# Editing a nanobody against a bacterial plasmid stabilization protein

Target, a bacterial plasmid stabilization protein: MNIRLLEPAQTELDGAIEWYASQAPGLGQAFLLETLKTLKLISQFPNAWHPLSPTLRRCRLNRFPYSIIYSADESDLLVIAVAHQHRKPQYWKNRVQAR

Starting nanobody (VHH): QVQLVESGGGLVQAGGSLRLSCAASGATDEIDILTWFRQAPGKEREFVAAVLVDINFSTYLPSVKGRFTISRDNAKNTVYLQMSSLKPEDTAVYYCGGVDLDQEPYSGGPNYWGQGTQVTVSS

The predicted pose of the binder on its target:
């Protein structure tokens, strides 16, 4: 399975890592590692997580108030957003306007 | 138990290249994520790169993206860090780390660490 992040999702990931790194020693790295754990779980069980639409799902990080918003097919996992739980619901919706 | 051993460090001039290796031995089939971290004098250890085992996904510290490449040789249980366009700020001890997702990593880092290999980039 191939994993890719949309540019805004990558920006969100990097921003969250930097923010947590500024809050406590090691916290940015903890956020990154939990994100990688979540991505590995999604790649193993792409249909096990909460559906948002016919094509999109979310998987919540265990220890941080973030979710991975993604779409997946047989070979590719596309990360649409690394979304903080307090953001406006579906603020990422325009990122998937492929029609 | 997993043992990680780094090699390939050394002294190189700015703009040069090095390839670091990390050989894994022991219960290596339990490792889910292989990582590189680095620690410069007087600084905290920082993430450099990671690869998810058996998944085509790698991620990088933004300042090294495009210059460093992490890769894995499944047959040799070895992870590599190919470093190019090296800068003096890349000077650090580089550590290989292994993450076993079945063990909770409460420290925010890998469960297993190597002893490190020194990379020194002169101007």
């Amino acid at each position: 399975m191939n994993i890719r992040l949309l540019e805004p999702a990558q920006t969100e990931l990097d921003g969250a890592i930097e923010w947590y790194a500024s809050q406590a020693p090691g916290l940015g790295q903890a956020f990154l590692l939990e994100t990688l754990k979540t991505l590995k779980l999604i790649s193993q069980f792409p249909n096990a997580w909460h559906p948002l639409s016919p094509t999109l799902r979310r998987c919540r990080l265990n220890r941080f108030p973030y979710s991975i918003i993604y779409s997946a097919d047989e070979s590719d996992l596309l990360v649409i957003a690394v979304a903080h739980q307090h953001r406006k619901p579906q603020y990422w919706k325009n990122r998937v306007q492929a029609r | 138990q997993v043992q990680l051993v780094e090699s390939g460090g050394g002294l190189v001039q700015a703009g040069g290249s090095l390839r670091l290796s990390c050989a894994a031995s022991g219960a290596t089939d339990e490792i889910d994520i292989l990582t590189w971290f680095r620690q410069a004098p007087g600084k905290e250890r920082e993430f450099v790169a990671a690869v998810l085992v058996d998944i085509n996904f790698s991620t990088y510290l933004p300042s090294v993206k495009g210059r460093f490449t992490i890769s894995r040789d499944n047959a040799k249980n070895t992870v590599y860090l190919q470093m190019s366009s090296l800068k003096p700020e890349d000077t650090a001890v580089y550590y290989c780390g292994g993450v076993d997702l079945d063990q909770e990593p409460y420290s925010g880092g890998p469960n297993y660490w190597g002893q490190g290999t020194q990379v020194t980039v002169s101007s």

The site centered on a target helix running through Gln29 to Gln44, which offered leucines alongside the lysines Lys37 and Lys40. Next to it lay the target's N-terminal strand (Asn2, Ile3, Leu5) and a loop carrying Arg63. At the start, the binder's CDR1 and framework met the helix, CDR2 spanned helix and strand, and CDR3 reached Lys37 and Arg63.

All structures and binding effects here came from computation, with nothing measured experimentally. Numbering is sequential along each chain, not an antibody scheme. Each candidate carried one binder edit and was compared with the parent, meaning the best design up to that point.

## The CDRs along the helix and at Arg63

D32H, in CDR1, was predicted to weaken binding. The binder's Asp32 had rested against the target's Lys40 and formed a salt bridge with it. His32 kept the contact but not the bridge. A mostly neutral imidazole is probably a poorer partner for lysine than a carboxylate, and a new contact between the binder's Tyr106 and the target's Leu33 did not compensate.

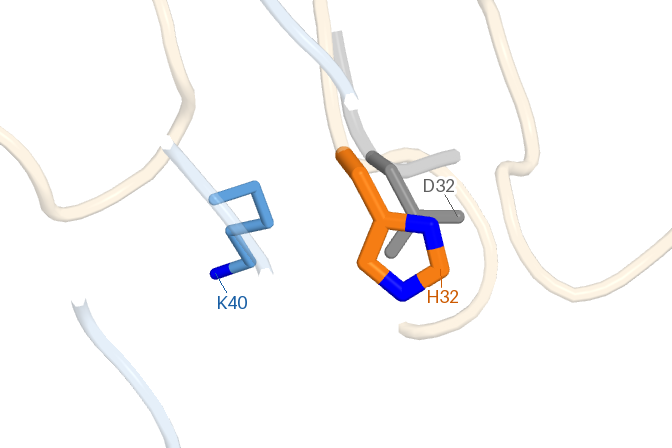
D32H beside target Lys40, with the old side chain gray, the new one orange and target residues blue, as in all close-ups. Dashes in these pictures mark polar contacts in a single prediction; only those that persist from model to model count as bonds in the text.

With F57Q, in CDR2, the modelled interaction got much weaker. The binder's Phe57 had sat among the target's Ile3, Leu5, Leu36 and Leu39, a hydrophobic patch joining strand to helix. With glutamine, no reliable binding arrangement emerged. The patch likely needs the broad nonpolar surface of the ring.

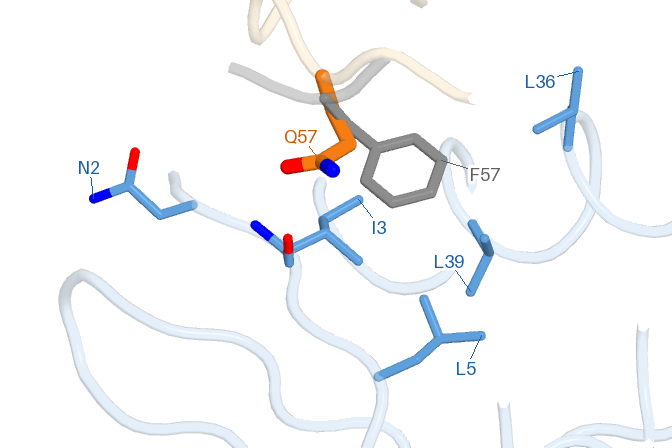
F57Q, overlaid on the parent's pose, with target Ile3, Leu5, Leu36 and Leu39.

I33M, in CDR1, was computed to be strongly unfavorable. The binder's Ile33 had leaned on the target's Leu36, whereas the methionine candidate could not be placed with confidence. Both residues are hydrophobic, so shape may be what mattered: isoleucine is compact and branched, methionine long and flexible.

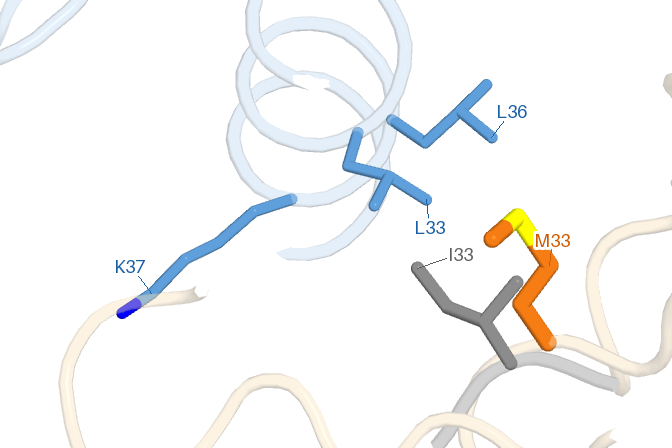
I33M near target Leu33, Leu36 and Lys37.

The CDR3 edit Y106Q was predicted to strengthen binding, and this candidate became the parent. The binder's Tyr106 had lain against the target's Arg63, while Gln106 made no lasting target contact. Over in CDR2, Ile55 picked up the target's Ser43. Removing a bulky ring may have let the binder settle better, though the contacts alone do not establish that.

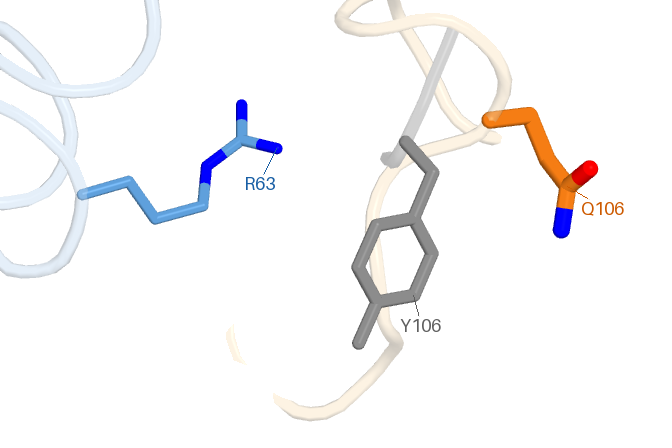
Y106Q next to target Arg63.

## CDR2 between helix and strand

T59N made the modelled interaction weaker. The binder's Thr59 had touched the target's Leu36, but Asn59 met Leu32 instead and hydrogen-bonded to Gln10. Several contacts appeared elsewhere, including the Asp32 salt bridge, while binder Ile33 lost target Lys37 and binder Phe47 lost a backbone hydrogen bond with target Gln29. Threonine's methyl group plausibly suits the leucine surface better than an amide does.

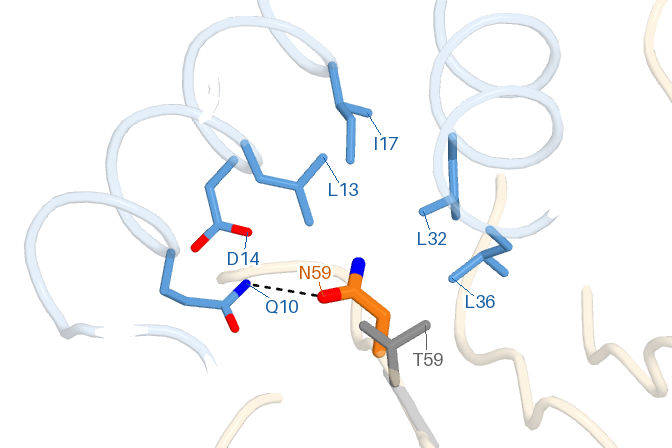
T59N with target Gln10, Leu32 and Leu36.

V53I added just one carbon, yet it was predicted to weaken binding sharply. The binder's Val53 had made a backbone hydrogen bond with the target's Lys40, and Ile53 kept it. The losses lay elsewhere, again Ile33 with target Lys37 and the Phe47 hydrogen bond with target Gln29. The extra bulk may have nudged the loops, but these changes do not explain so large a penalty.

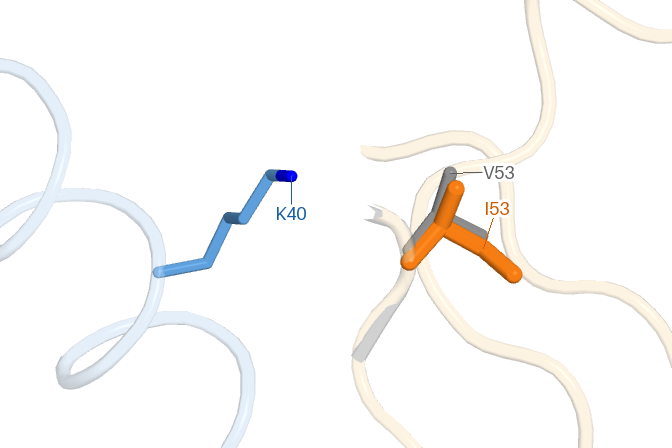
V53I beside target Lys40.

For L52W, the computed effect was highly unfavorable. The binder's Leu52 had nestled against the target's Leu36, Leu39 and Lys40, whose long carbon stem can serve as a hydrophobic surface. Tryptophan left the complex without a dependable model, most likely because its indole was too large for a space that leucine already filled.

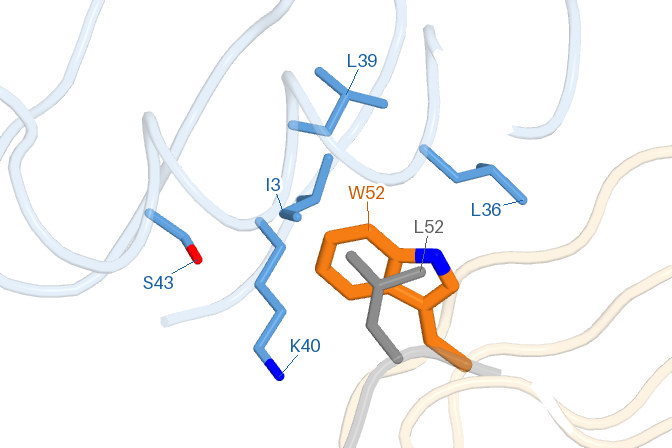
L52W among target Leu36, Leu39 and Lys40.

The modelled interaction got weaker with I55H. The binder's Ile55 had contacted the target's Ile3, Lys40 and Ser43. His55 stayed against Ile3 and hydrogen-bonded to Ser43 and to the backbones of Met1 and Ile3, but it left Lys40. The binder's Ile33 also lost target Lys37, and Phe47 lost target Gln29. The new hydrogen bonds apparently did not repay the cost of fitting in a larger, polar ring.

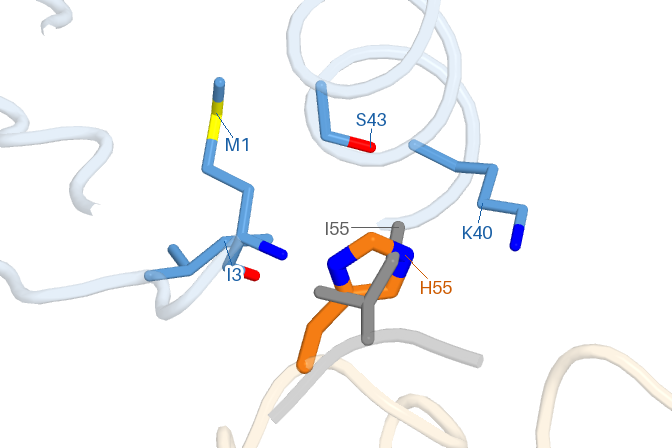
I55H with target Met1, Ile3, Lys40 and Ser43.

I55M was also predicted to weaken binding. The binder's Met55 reached the same target residues as isoleucine (Ile3, Lys40 and Ser43), but the same losses at target Lys37 and Gln29 followed. Like histidine, methionine lacks a branch at the beta carbon, which suggests that the position prefers a compact, branched shape and that hydrophobicity alone is not enough.

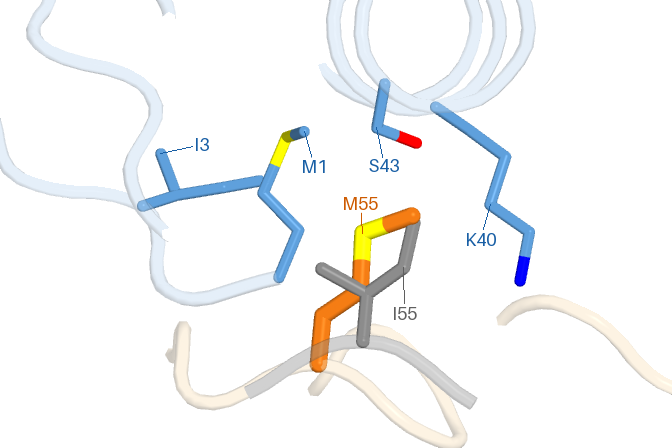
I55M with target Ile3, Lys40 and Ser43.

## CDR3 and the neighboring loops on the helix face

P105A, in CDR3, was computed to be favorable and was carried forward in the new parent. The binder's Pro105 had pressed against the target's Arg63, whereas Ala105 only grazed Arg63 and Lys37. Binder Ile55 also let go of target Lys40. Added contact therefore did not explain the gain, and freeing the loop from proline's rigid ring is one possible reason.

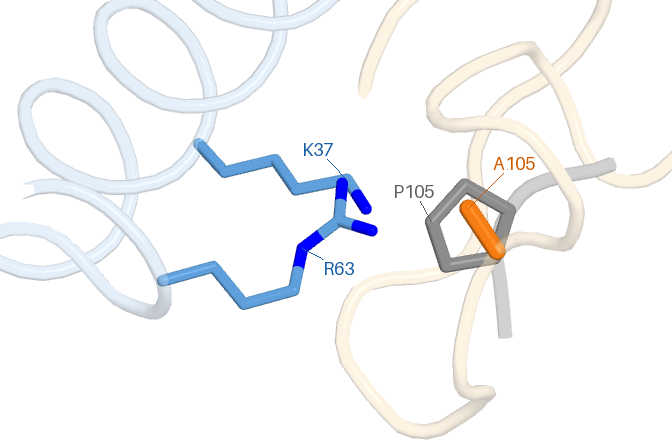
P105A near target Lys37 and Arg63.

V99F, also in CDR3, made the modelled interaction far weaker. The binder's Val99 had met the target's Leu33 and Lys37, and Phe99 kept only Leu33. Despite some gains elsewhere, binder Ile33 lost Lys37 too, and the backbone hydrogen bonds with target Gln29 and Lys40 disappeared. The ring may have wedged the binder away from the helix.

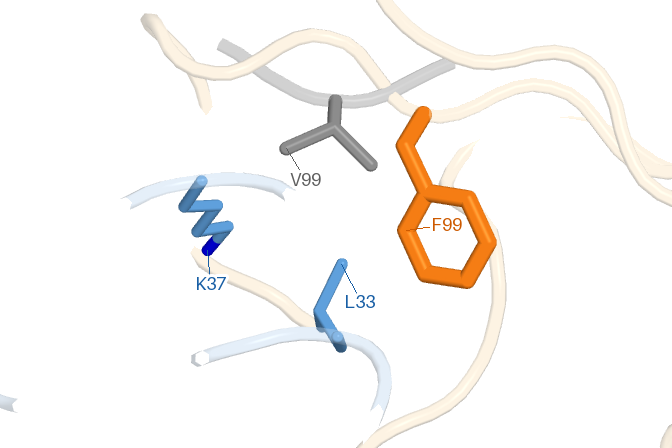
V99F against target Leu33 and Lys37.

A large weakening of binding was predicted for G109D. The binder's Gly109 in CDR3 had only brushed the target's Leu33, as did Asp109. Contacts shifted elsewhere, with binder Val53 losing its hydrogen bond to target Lys40 and Ile55 leaving target Ser43. A carboxylate beside a leucine has no charged partner to offset any water it sheds, which could account for the cost.

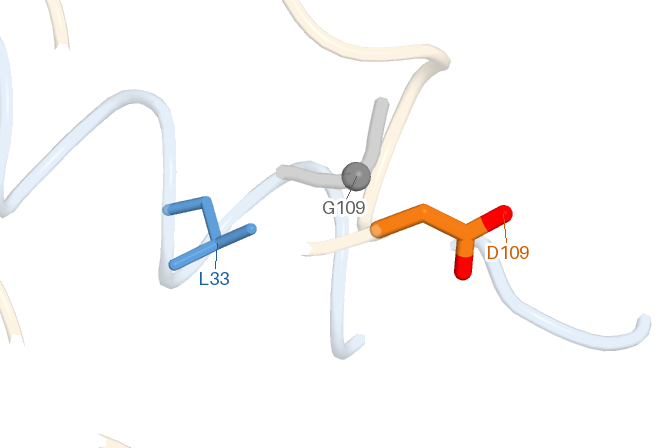
G109D beside target Leu33.

Back in CDR2, F57L was computed to be very unfavorable. Leucine kept the hydrophobic character with which the binder's Phe57 had covered the target's Ile3, Leu5, Leu36 and Leu39, yet it gave no trustworthy complex. Together with the glutamine result, this suggests that the patch needs the size and flat shape of the aromatic ring.

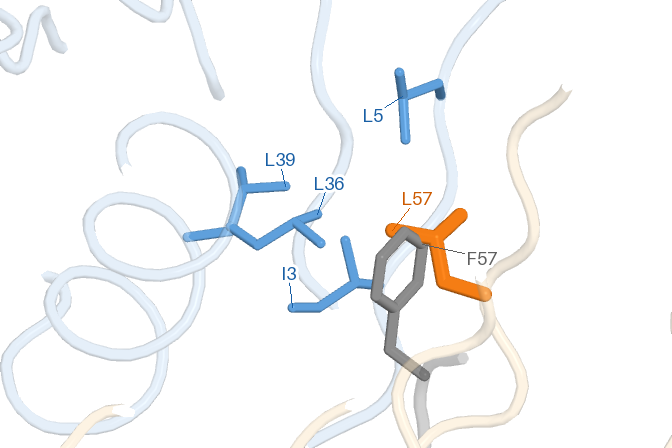
F57L with target Ile3, Leu5, Leu36 and Leu39.

With D32Y, in CDR1, the modelled interaction got markedly weaker. In this parent, the binder's Asp32 touched the target's Lys40 without a salt bridge. Tyr32 reached both Lys37 and Lys40, but binder Ile33 lost Lys37, and backbone hydrogen bonds with target Gln29 and Met1 vanished. Since histidine also fared worse, a small acidic residue seems to suit these lysines better than a ring.

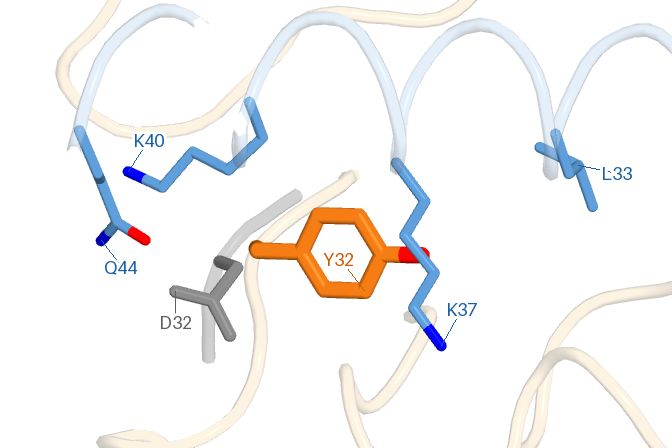
D32Y with target Lys37, Lys40 and Gln44.

A50G, at the start of CDR2, was predicted to weaken binding greatly. The binder's Ala50 had made only glancing contact with the target's Leu36, and glycine made no consistent contact. Further along, binder Asn56 lost its hold on target Met1 and Asn2, and a new salt bridge from binder Lys65 to target Asp14 did not make up for it. The alanine methyl may help keep CDR2 in shape.

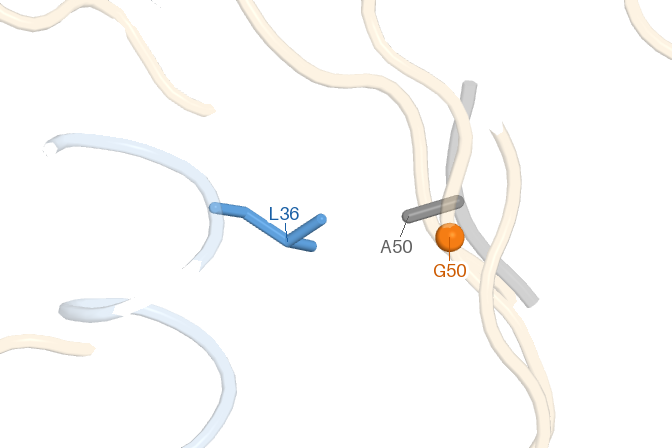
A50G near target Leu36.

The CDR3 edit G108R came out strongly unfavorable in the computation. The binder's Gly108 had lain lightly against the target's Gln29, Ala30, Leu33 and Arg63. Arg108 stretched toward target Pro25, Gly26 and Leu27 without engaging firmly, while binder Phe47 lost target Gln29 and Ile33 lost target Lys37. A long, positive side chain probably fits poorly here, especially near the target's own arginine.

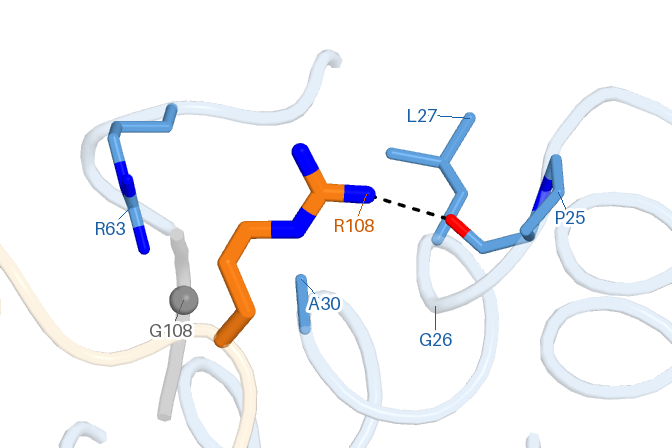
G108R with target Pro25, Gly26, Leu27, Ala30 and Arg63.

## The strand edge and the helix around Leu33

I55V, in CDR2, made the modelled interaction stronger, so this candidate took over as parent. The binder's Ile55 had by then been touching the target's Met1, Ile3 and Ser43. Val55 kept Ile3 and Ser43, and its neighbor Asn56 gained a backbone-to-backbone hydrogen bond with Ile3. Unlike histidine and methionine, valine retains the beta branch, and its smaller size may have let CDR2 pair more closely with the target strand.

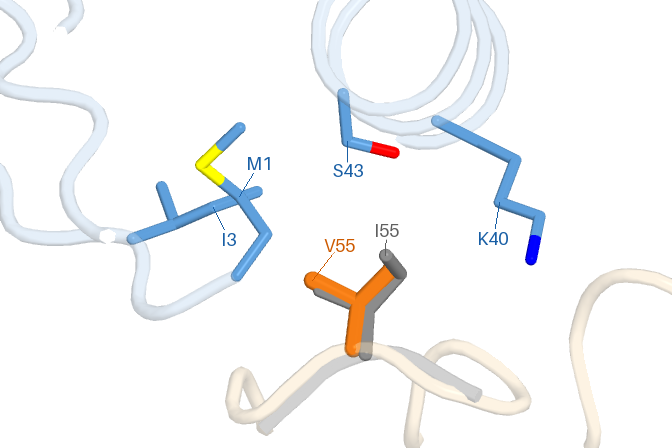
I55V with target Met1, Ile3 and Ser43.

I33Y, in CDR1, was predicted to weaken binding severely. The binder's Ile33 had fitted against the target's Leu36 and Lys37, but with tyrosine no convincing bound position was found. As with methionine, the likely problem was a longer side chain in a space suited to a compact one.

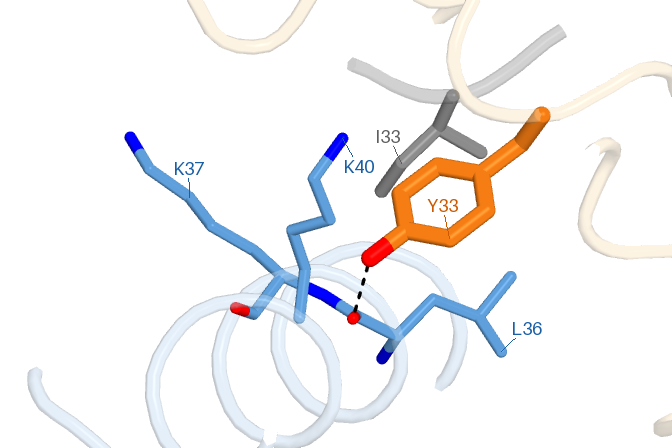
I33Y against target Leu36, Lys37 and Lys40.

G109M, in CDR3, left predicted binding essentially unchanged, and the parent was kept. The binder's Met109 skimmed the target's Leu33 just as glycine had. The position evidently had room for a side chain, so the earlier aspartate penalty more likely arose from charge or polarity than from size.

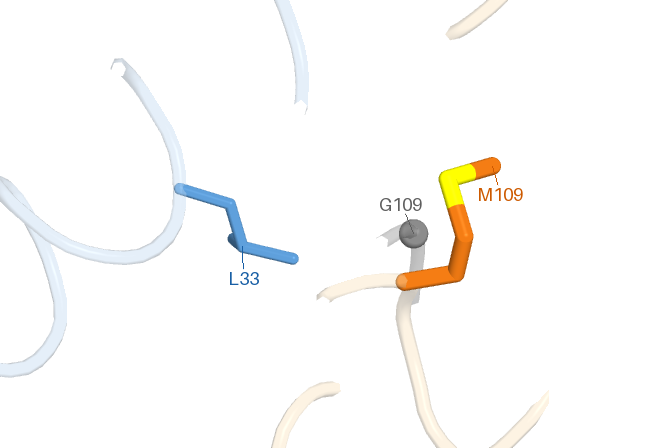
G109M beside target Leu33.

## The whole interface

The best design combined I55V/P105A/Y106Q. It was predicted to bind much more strongly than the start, with a confidently modelled interface.

Final nanobody: QVQLVESGGGLVQAGGSLRLSCAASGATDEIDILTWFRQAPGKEREFVAAVLVDVNFSTYLPSVKGRFTISRDNAKNTVYLQMSSLKPEDTAVYYCGGVDLDQEAQSGGPNYWGQGTQVTVSS

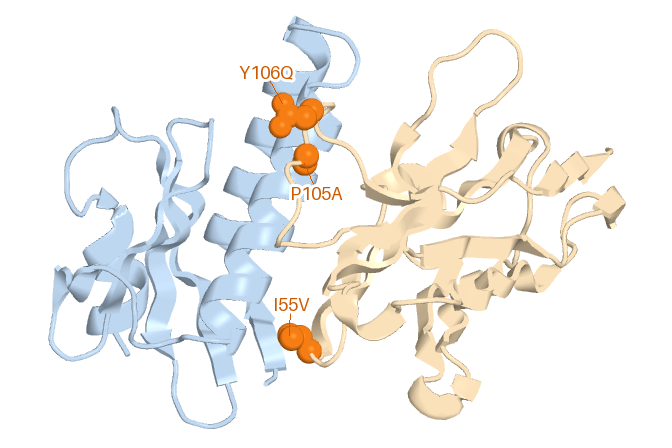
The final complex, with the target pale blue, the binder pale orange and the side chains that differ from the start shown as orange spheres.

The predictions favor a closely fitted hydrophobic center. On the binder, that means an aromatic Phe57 over the target's Ile3, Leu5, Leu36 and Leu39, with Leu52, Ile33 and Thr59 around the target's Leu36. Binder Val99 and Leu101 cover target Lys37, Asp32 sits by target Lys40, and framework Phe37 and Phe47 meet target Gln29 and Leu32. Along the target's strand, the models favor a small, branched Val55 beside Asn56, which makes the backbone pairing.

In CDR3, they favor Ala105 and Gln106 over proline and tyrosine, even at the cost of contact with target Arg63. The edits to avoid are longer or bulkier side chains at binder positions 32, 33, 52, 53, 55 and 99, removal of the Phe57 ring or Ala50 methyl, an amide at 59, arginine at 108 and aspartate at 109. An added hydrogen bond or salt bridge was no guarantee of a predicted gain, and each edit that was kept made a side chain smaller.